The target is a helix-turn-helix domain-containing protein from Brevundimonas, possibly a single domain of it. Its site combines a helical region rich in arginine with a leucine-rich stretch near the C-terminus.

Target sequence: MRKARDSTPLDREVGARLASRRLGLGRTRAEVAERVGISVQQLHKYETGVNRIPASRLFDLAGALAIRPGDLFPPDDAPPTASGDAAEGLAQLVARIPDPRARAALVILAEALAR

Starting binder, a 91-residue miniprotein: SKEKNKKIARGVLEFLKELAKKESKDEVINKLYDYYDEKAETLSEEDRKFLQISIIVLMAAYSAGVDIEEFEEEIPEALVEEIEKEIEESQ

Co-folded model of the target and the binder:
């Protein structure tokens, strides 16, 4: 996987998707960490990409967040670009928000601000 | 209450505005997740829900490149009204 260094861009992306899904479910780190059996500090390091997530831990976290492990990775068919990818990533995060009222509020605010 | 919800939304906006002046985009995003965990401990379940939505909306706007230094005070109030409207419709 990685070569003995700290985090990579992929580690940060996986961690960001983890944090985004957790927030979208309205869960604190303490709640998710307890379910997976890790410390809050360890989960924080995963979310910020400071620590790599071992494969077995990735499986447990995905289960706790009601997603598949692959959902924590960027799509393979998405080209790596900065601006277009940021807007696409936001749309994907919005689609994962379970509360349809929260999604509606976000869309309305985004439209108002885009003008 | 509506007054409390306005305070929550305004608090998130002010936190975001201060961070955006000093931190990189990645650091701002990470600290918004920290802000939820810090504030949720002292909030009721309904206030936590409002905090959650406020953070998601403002984080999304910031991530999309909206210049948050130009946010007007009324944006948090508009957010409060829309969320409260949706909550009333669900009851």
């Amino acid at each position: 996987m990685r070569k003995a260094r700290d985090s990579t861009p992929l580690d940060r992306e996986v961690g960001a998707r983890l944090a985004s899904r957790r927030l979208g479910l309205g869960r604190t780190r303490a709640e998710v960490a307890e379910r997976v059996g890790i410390s809050v500090q360890q989960l924080h390091k995963y979310e910020t990409g400071v620590n790599r997530i071992p494969a077995s831990r990735l499986f447990d976290l995905a289960g706790a967040l009601a997603i598949r492990p692959g959902d924590l990775f960027p799509p393979d068919d998405a080209p790596p670009t900065a601006s277009g990818d940021a807007a696409e990533g936001l749309a994907q995060l919005v689609a994962r928000i379970p509360d349809p009222r929260a999604r509606a509020a976000l869309v309305i605010l985004a439209e108002a601000l885009a003008r | 209450s509506k007054e409390k919800n306005k305070k929550i939304a305004r608090g998130v906006l002010e936190f975001l505005k201060e961070l955006a002046k000093k931190e990189s985009k990645d650091e701002v995003i990470n600290k918004l997740y920290d802000y939820y965990d810090e504030k949720a401990e002292t909030l009721s379940e309904e206030d936590r829900k409002f905090l959650q939505i406020s953070i998601i909306v403002l984080m999304a706007a910031y991530s999309a490149g909206v210049d948050i230094e130009e946010f007007e005070e009324e944006i948090p109030e508009a957010l409060v009204e829309e969320i409260e409207k949706e909550i009333e419709e669900s009851q």

All structures and outcomes here were computed, so they are predictions rather than measurements.

At the start, the binder's second helix laid Tyr33 and Tyr36 against target Leu23 and offered Asp34 and Asp37 to target Arg29. Its third helix reached target Leu23, Glu31 and Leu106. Each variant was compared with the parent sequence, the best design up to that point.

## Variant 1: position 64

With tyrosine in place of Ala64, the variant roughly tied with the parent on predicted affinity. The ring reached target Leu90, where alanine had made no steady contact, but the pose shifted, perhaps offsetting any benefit. Alanine stayed.

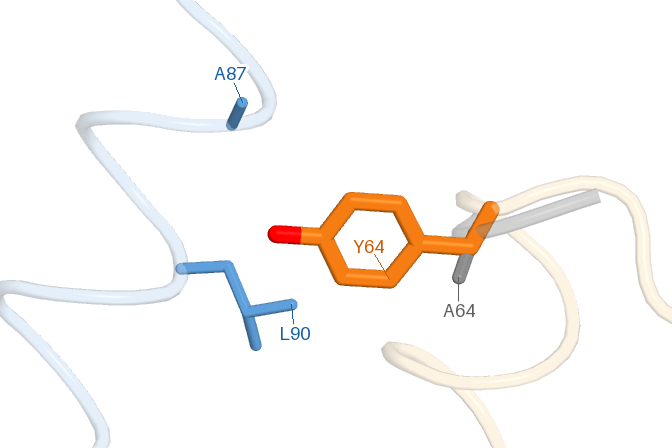
Tyrosine in place of Ala64 near target Ala87 and Leu90, with the old side chain gray, the new one orange and target residues blue. Dashes in these pictures mark polar contacts in a single prediction; the discussion ignores those that don't recur across predictions.

## Variant 2: position 56

With valine in place of Ile56, predicted binding was reduced. Isoleucine had rested on target Leu23, which valine, one carbon smaller, only grazed. The pose moved and binder Gln52 lost its packing against target Gly26, suggesting that isoleucine's reach helped seat the third helix.

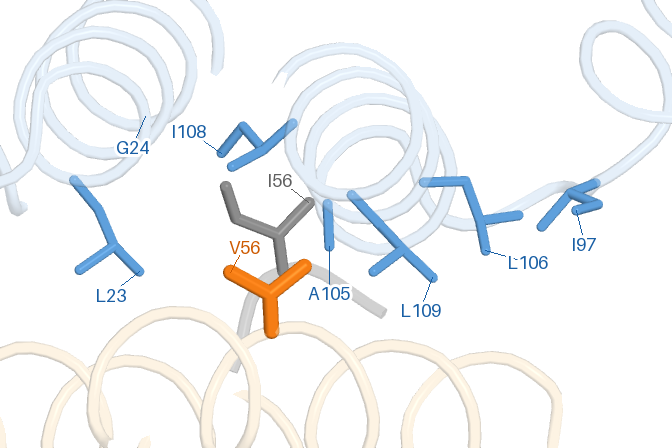
Valine in place of Ile56, with target residues including Leu23, Ile97 and Leu106.

## Variant 3: positions 36 and 61

Leucine in place of Tyr36 and methionine in place of Ala61 sent predicted binding sharply down. No reliable complex emerged. Tyrosine had covered target Leu23, Gly26 and Thr28 and hydrogen-bonded to the Gly26 backbone, which leucine's side chain cannot do. Ala61 had lacked a steady contact, but methionine may have contributed too.

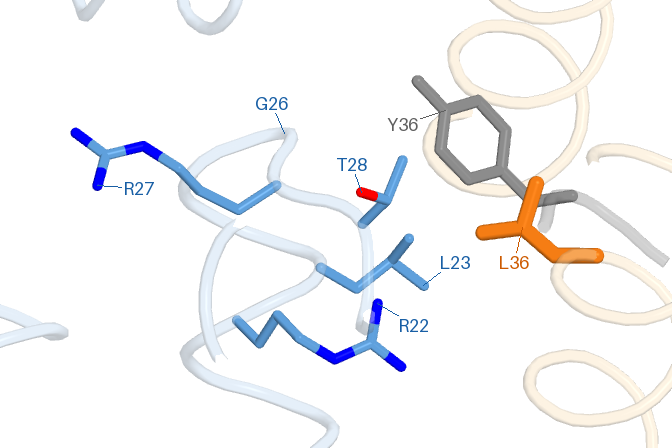
Leucine in place of Tyr36, beside target Leu23, Gly26 and Thr28.

## Variant 4: positions 49 and 78

Glutamate in place of Lys49 and isoleucine in place of Ala78 gave a tighter modelled grip. Neither original residue had engaged the target steadily. Now Glu49 formed a salt bridge with target Arg101, which lysine would tend to repel, and Ile78 packed against target Leu109. The pose shifted, bringing binder Ile53 onto target Arg101, and binder Ile56 and Val57 onto target Ala102. Both substitutions entered the parent sequence, their separate contributions unknown.

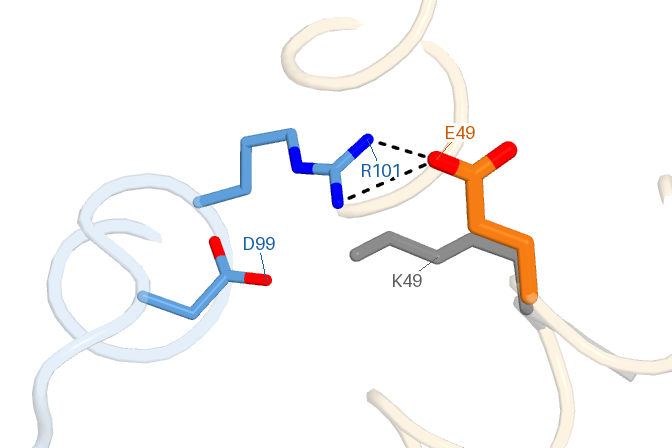
Glutamate in place of Lys49, near target Asp99 and Arg101.

## Variant 5: positions 33 and 52

Aspartate in place of Tyr33 and leucine in place of Gln52 were expected to weaken binding greatly. The model found no convincing pose. The tyrosine had lain across target Ala19, Ser20 and Leu23, a mostly nonpolar patch ill suited to a short acid. The glutamine had hydrogen-bonded to the backbone of target Leu23 and Gly24. Either loss could have mattered.

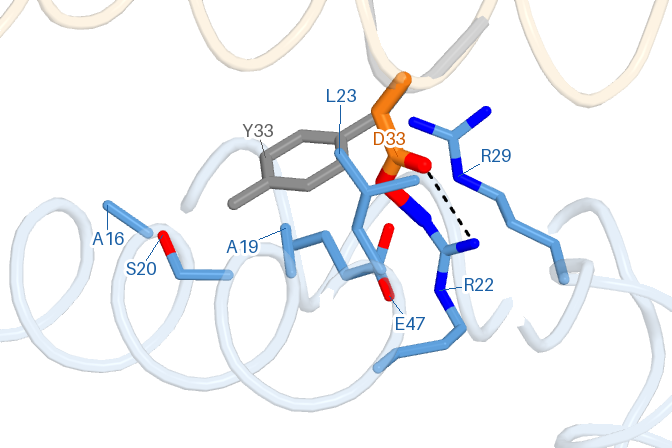
Aspartate in place of Tyr33, facing target Ala19, Ser20 and Leu23.

## Variant 6: positions 33 and 37

For arginine in place of Tyr33 with isoleucine in place of Asp37, the computed verdict was a large loss. The binder's placement became uncertain. Asp37 had bridged target Arg22 and Arg29 and hydrogen-bonded to the Arg29 backbone. Removing that acid while trading the Tyr33 ring for a positive charge probably suited this basic surface poorly.

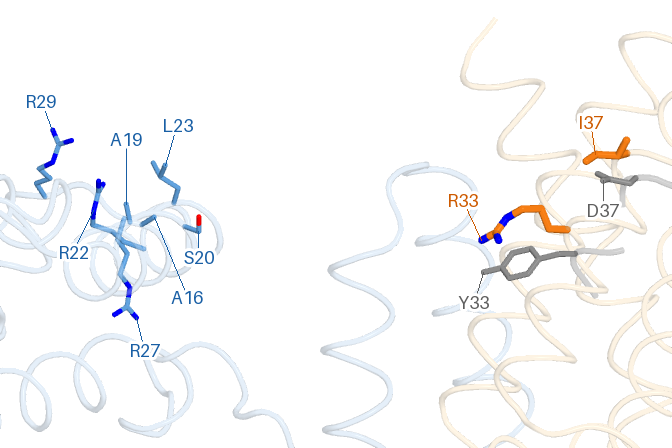
Arginine in place of Tyr33 and isoleucine in place of Asp37, near target Arg22, Leu23 and Arg29.

## Variant 7: positions 59 and 75

With valine in place of both Met59 and Ile75, the variant lost to the parent on predicted affinity. Position 59 gave up a light touch on target Leu23, and position 75 one on target Leu113. Binder Ile55 gained contact with target Leu23, but binder Ile56 left target Ala102. The smaller side chains may have loosened the hydrophobic fit.

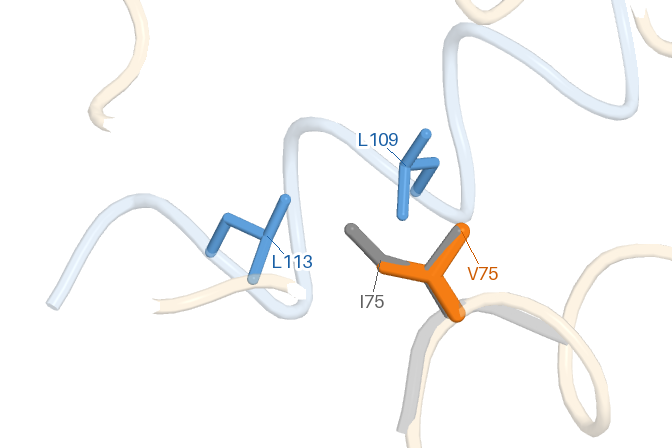
Valine in place of Ile75, beside target Leu109 and Leu113.

## Variant 8: positions 61 and 78

With arginine in place of Ala61 and glutamine in place of Ile78, predicted binding was greatly reduced. Alanine had skimmed target Leu106 and Leu109, whereas arginine only brushed Leu113, and glutamine lost isoleucine's hold on Leu109. The pose shifted, and binder Glu49, Ile56 and Val57 lost their packing against target Arg101 or Ala102. Polar groups apparently sat badly among these leucines.

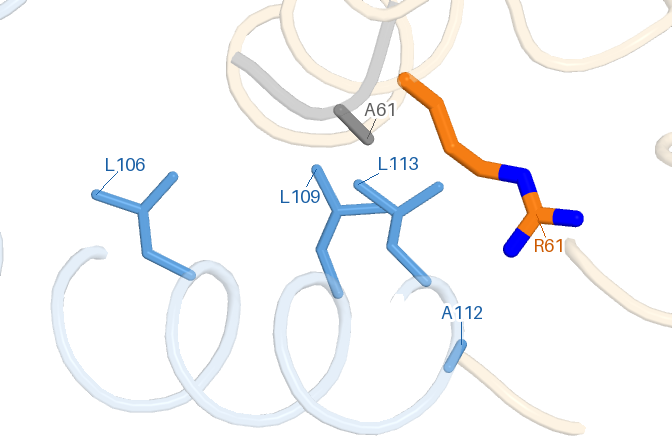
Arginine in place of Ala61, near target Leu106, Leu109 and Leu113.

## Variant 9: positions 75 and 78

Proline in place of Ile75 and glutamine in place of Ile78 brought predicted binding down. Neither kept the isoleucines' contacts with target Leu109 or Leu113, and binder Glu49, Val57 and Glu86 also lost packing. Besides removing nonpolar surface, the pair may have distorted the fourth helix, since proline lacks a backbone NH.

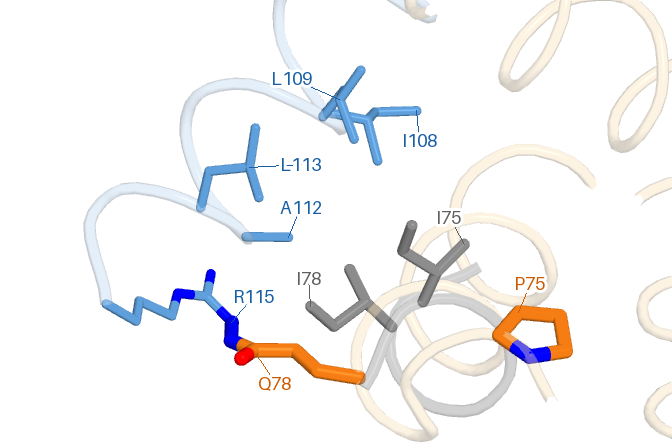
Proline in place of Ile75 and glutamine in place of Ile78, opposite target Leu109, Ala112 and Leu113.

## Variant 10: position 82

Alanine in place of Glu82 tightened the modelled grip. Both residues packed against target Ala105 and Ile108, so the contacts alone did not explain it. Plausibly, alanine avoided burying a charge against nonpolar neighbours, and it also favors a helix. This became the parent sequence.

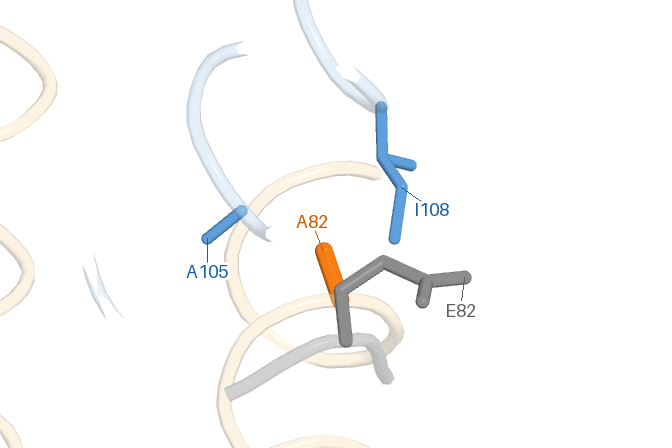
Alanine in place of Glu82, against target Ala105 and Ile108.

## Variant 11: positions 36 and 37

Histidine in place of Tyr36 and tryptophan in place of Asp37 were expected to weaken binding severely. The backbone hydrogen bonds to target Gly26 and Arg29 vanished, along with Asp37's salt bridges. The binder settled elsewhere, with His36 on target Phe59, Trp37 on target Gly63, and Tyr33 pulled off its usual patch. The new contacts seemed a poor exchange for the polar anchors.

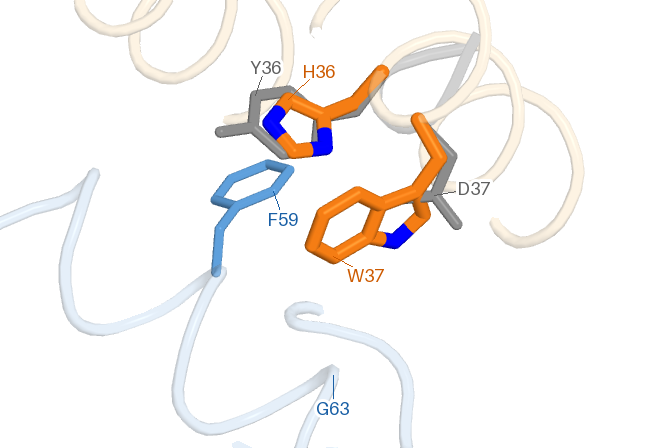
Histidine in place of Tyr36 and tryptophan in place of Asp37 near target Phe59 and Gly63, with the old binder laid onto the new pose.

## Variant 12: positions 37 and 71

Asparagine in place of Asp37 with proline in place of Phe71 registered a large predicted loss. No dependable pose remained. Asparagine has aspartate's shape but no charge to pair with target Arg22 and Arg29. Proline removed a ring from target Leu113 and may have disturbed the fourth helix, so the cause stayed ambiguous.

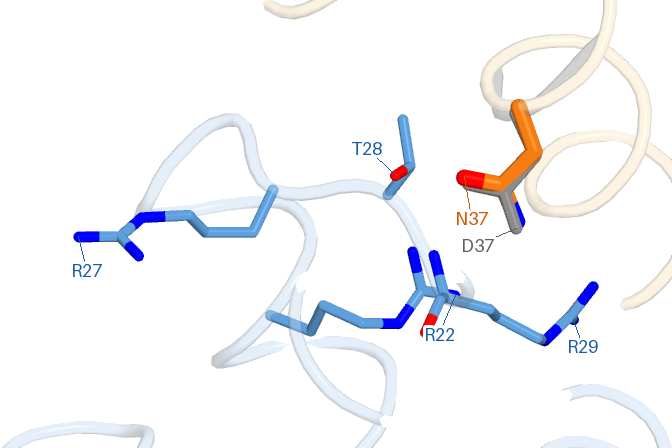
Asparagine in place of Asp37 near target Arg22 and Arg29, with the variant laid onto the earlier pose.

## Variant 13: position 55

With phenylalanine in place of Ile55, the variant fell far behind the parent on predicted affinity. Yet the ring packed against target Leu23, which isoleucine had only grazed, and binder Tyr33 and Met59 gained contacts too. The contacts left the loss unexplained, though crowding was one possibility.

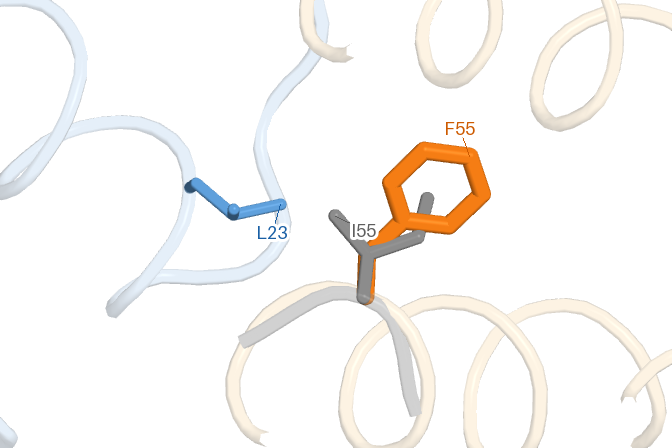
Phenylalanine in place of Ile55, beside target Leu23.

## Variant 14: position 33

With phenylalanine in place of Tyr33, predicted binding was reduced. The ring still covered target Ala19, Ser20 and Leu23, and only the hydroxyl was gone. It had made no steady hydrogen bond in the parent, although one between Tyr33 and the target's Ser20 backbone in other variants hinted at a polar role.

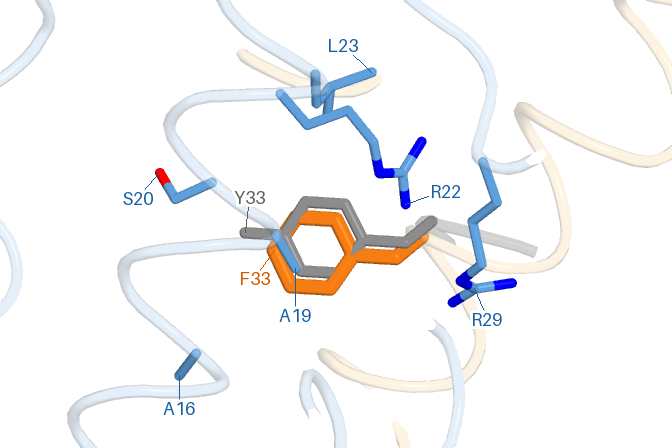
Phenylalanine in place of Tyr33, over target Ala19, Ser20 and Leu23.

## Variant 15: positions 26 and 63

Glutamate in place of Asp26 and lysine in place of Ser63 moved predicted binding up. Glutamate formed a salt bridge with target Arg12, where aspartate had made no steady contact. Lysine packed against target Leu93, presumably through its methylenes, where serine had scarcely reached. Extra length may have helped at either position, and both were carried forward.

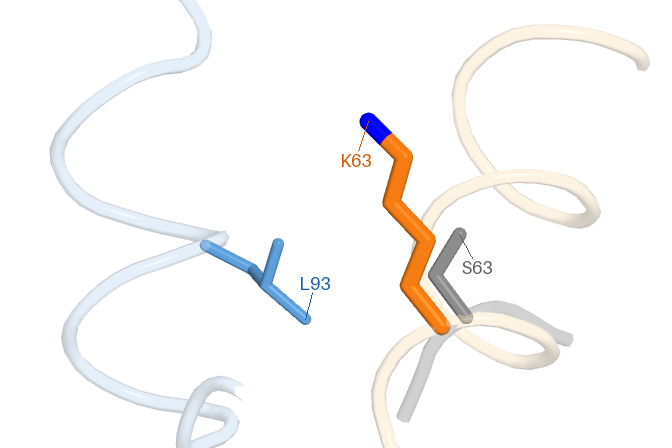
Lysine in place of Ser63, beside target Leu93.

## Variant 16: positions 7 and 55

Glutamate in place of Lys7 and phenylalanine in place of Ile55 loosened the modelled grip. Position 7 stayed clear of the target, and phenylalanine met target Leu23, as isoleucine by now did. Binder Asn30 gained contact with target Thr48, while binder Tyr36 lost target Thr28. Given the earlier result at position 55, the ring was the likelier cause.

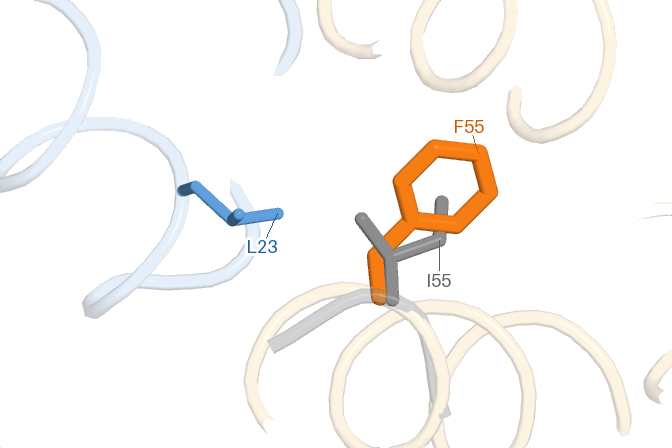
Phenylalanine in place of Ile55, next to target Leu23.

## Variant 17: positions 23 and 25

Tyrosine in place of Glu23 and valine in place of Lys25 were expected to weaken binding. Neither position, in a binder loop and its second helix respectively, held a steady target contact before or after. Binder Tyr33 gained a hydrogen bond to the target's Ser20 backbone and binder Tyr36 left target Thr28, so any effect was probably indirect.

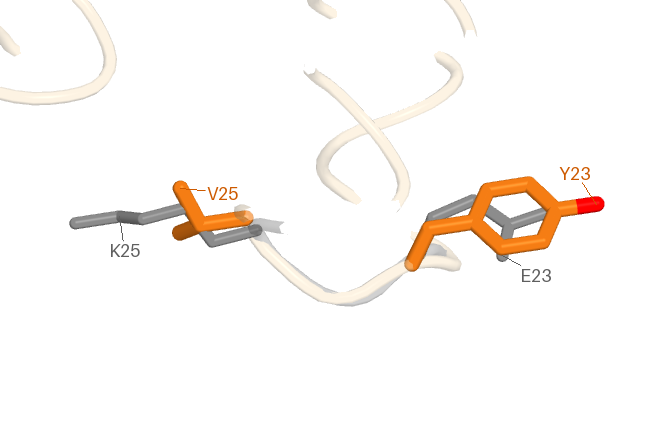
Tyrosine in place of Glu23 and valine in place of Lys25, with no target residue close enough to draw.

## Variant 18: positions 37 and 53

For tryptophan in place of Asp37 with glutamine in place of Ile53, the computed verdict was a heavy loss. The complex could not be modelled with confidence. Tryptophan removed the charge facing target Arg22 and Arg29, while glutamine put a polar group where isoleucine had packed against target Arg101 and Ala102. Both parts of the interface may have suffered.

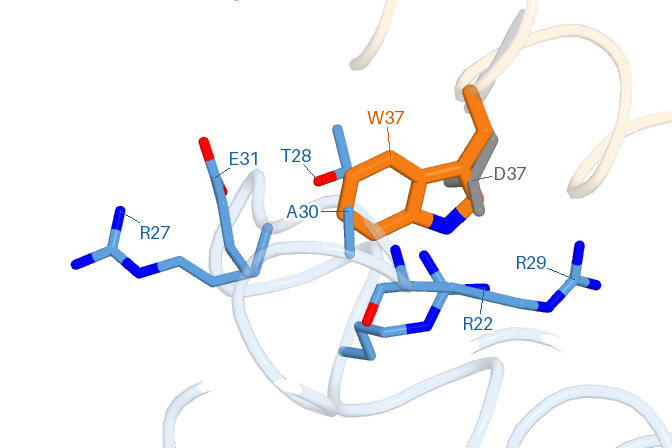
Tryptophan in place of Asp37 near target Arg22 and Arg29, with the variant laid onto the earlier pose.

## What the target wants

The best design was variant 15, carrying Glu26, Glu49, Lys63, Ile78 and Ala82. Its interface was confidently modelled, and its predicted binding far exceeded that of the start.

Final sequence: SKEKNKKIARGVLEFLKELAKKESKEEVINKLYDYYDEKAETLSEEDREFLQISIIVLMAAYKAGVDIEEFEEEIPEILVEAIEKEIEESQ

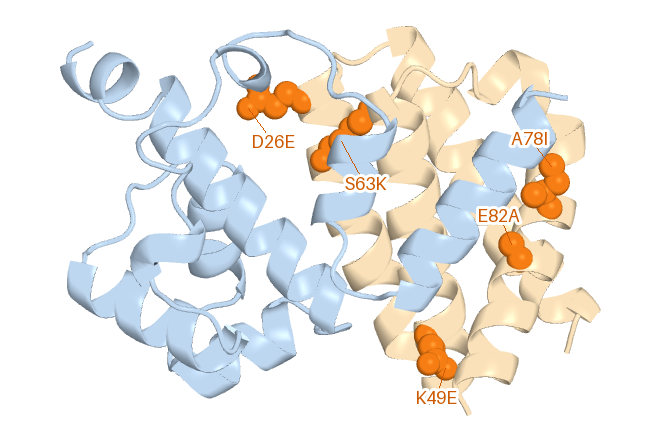
The final complex, with the target pale blue, the binder pale orange and side chains differing from the start as orange spheres.

The predictions favored acids opposite the target's arginines: binder Glu26 at Arg12, Glu49 at Arg101, Asp34 at Arg29, and Asp37 between Arg22 and Arg29. Every variant lacking Asp37 fared far worse, though each carried a second substitution.

Around target Leu23, they favored binder tyrosines at 33 and 36 and isoleucines at 55 and 56, with Gln52 hydrogen-bonding to the target backbone. The fit looked exacting, since phenylalanine at 33 or 55 and valine at 56 each lowered predicted binding on its own.

Along the target's C-terminal stretch, they favored nonpolar surface from binder Ile53, Val57, Phe71, Ile75 and Ile78, a small Ala82, and the long chain of Lys63 against target Leu93. They argued against polar groups facing target Leu109, prolines in the binder's fourth helix, and bulk added merely to gain a contact.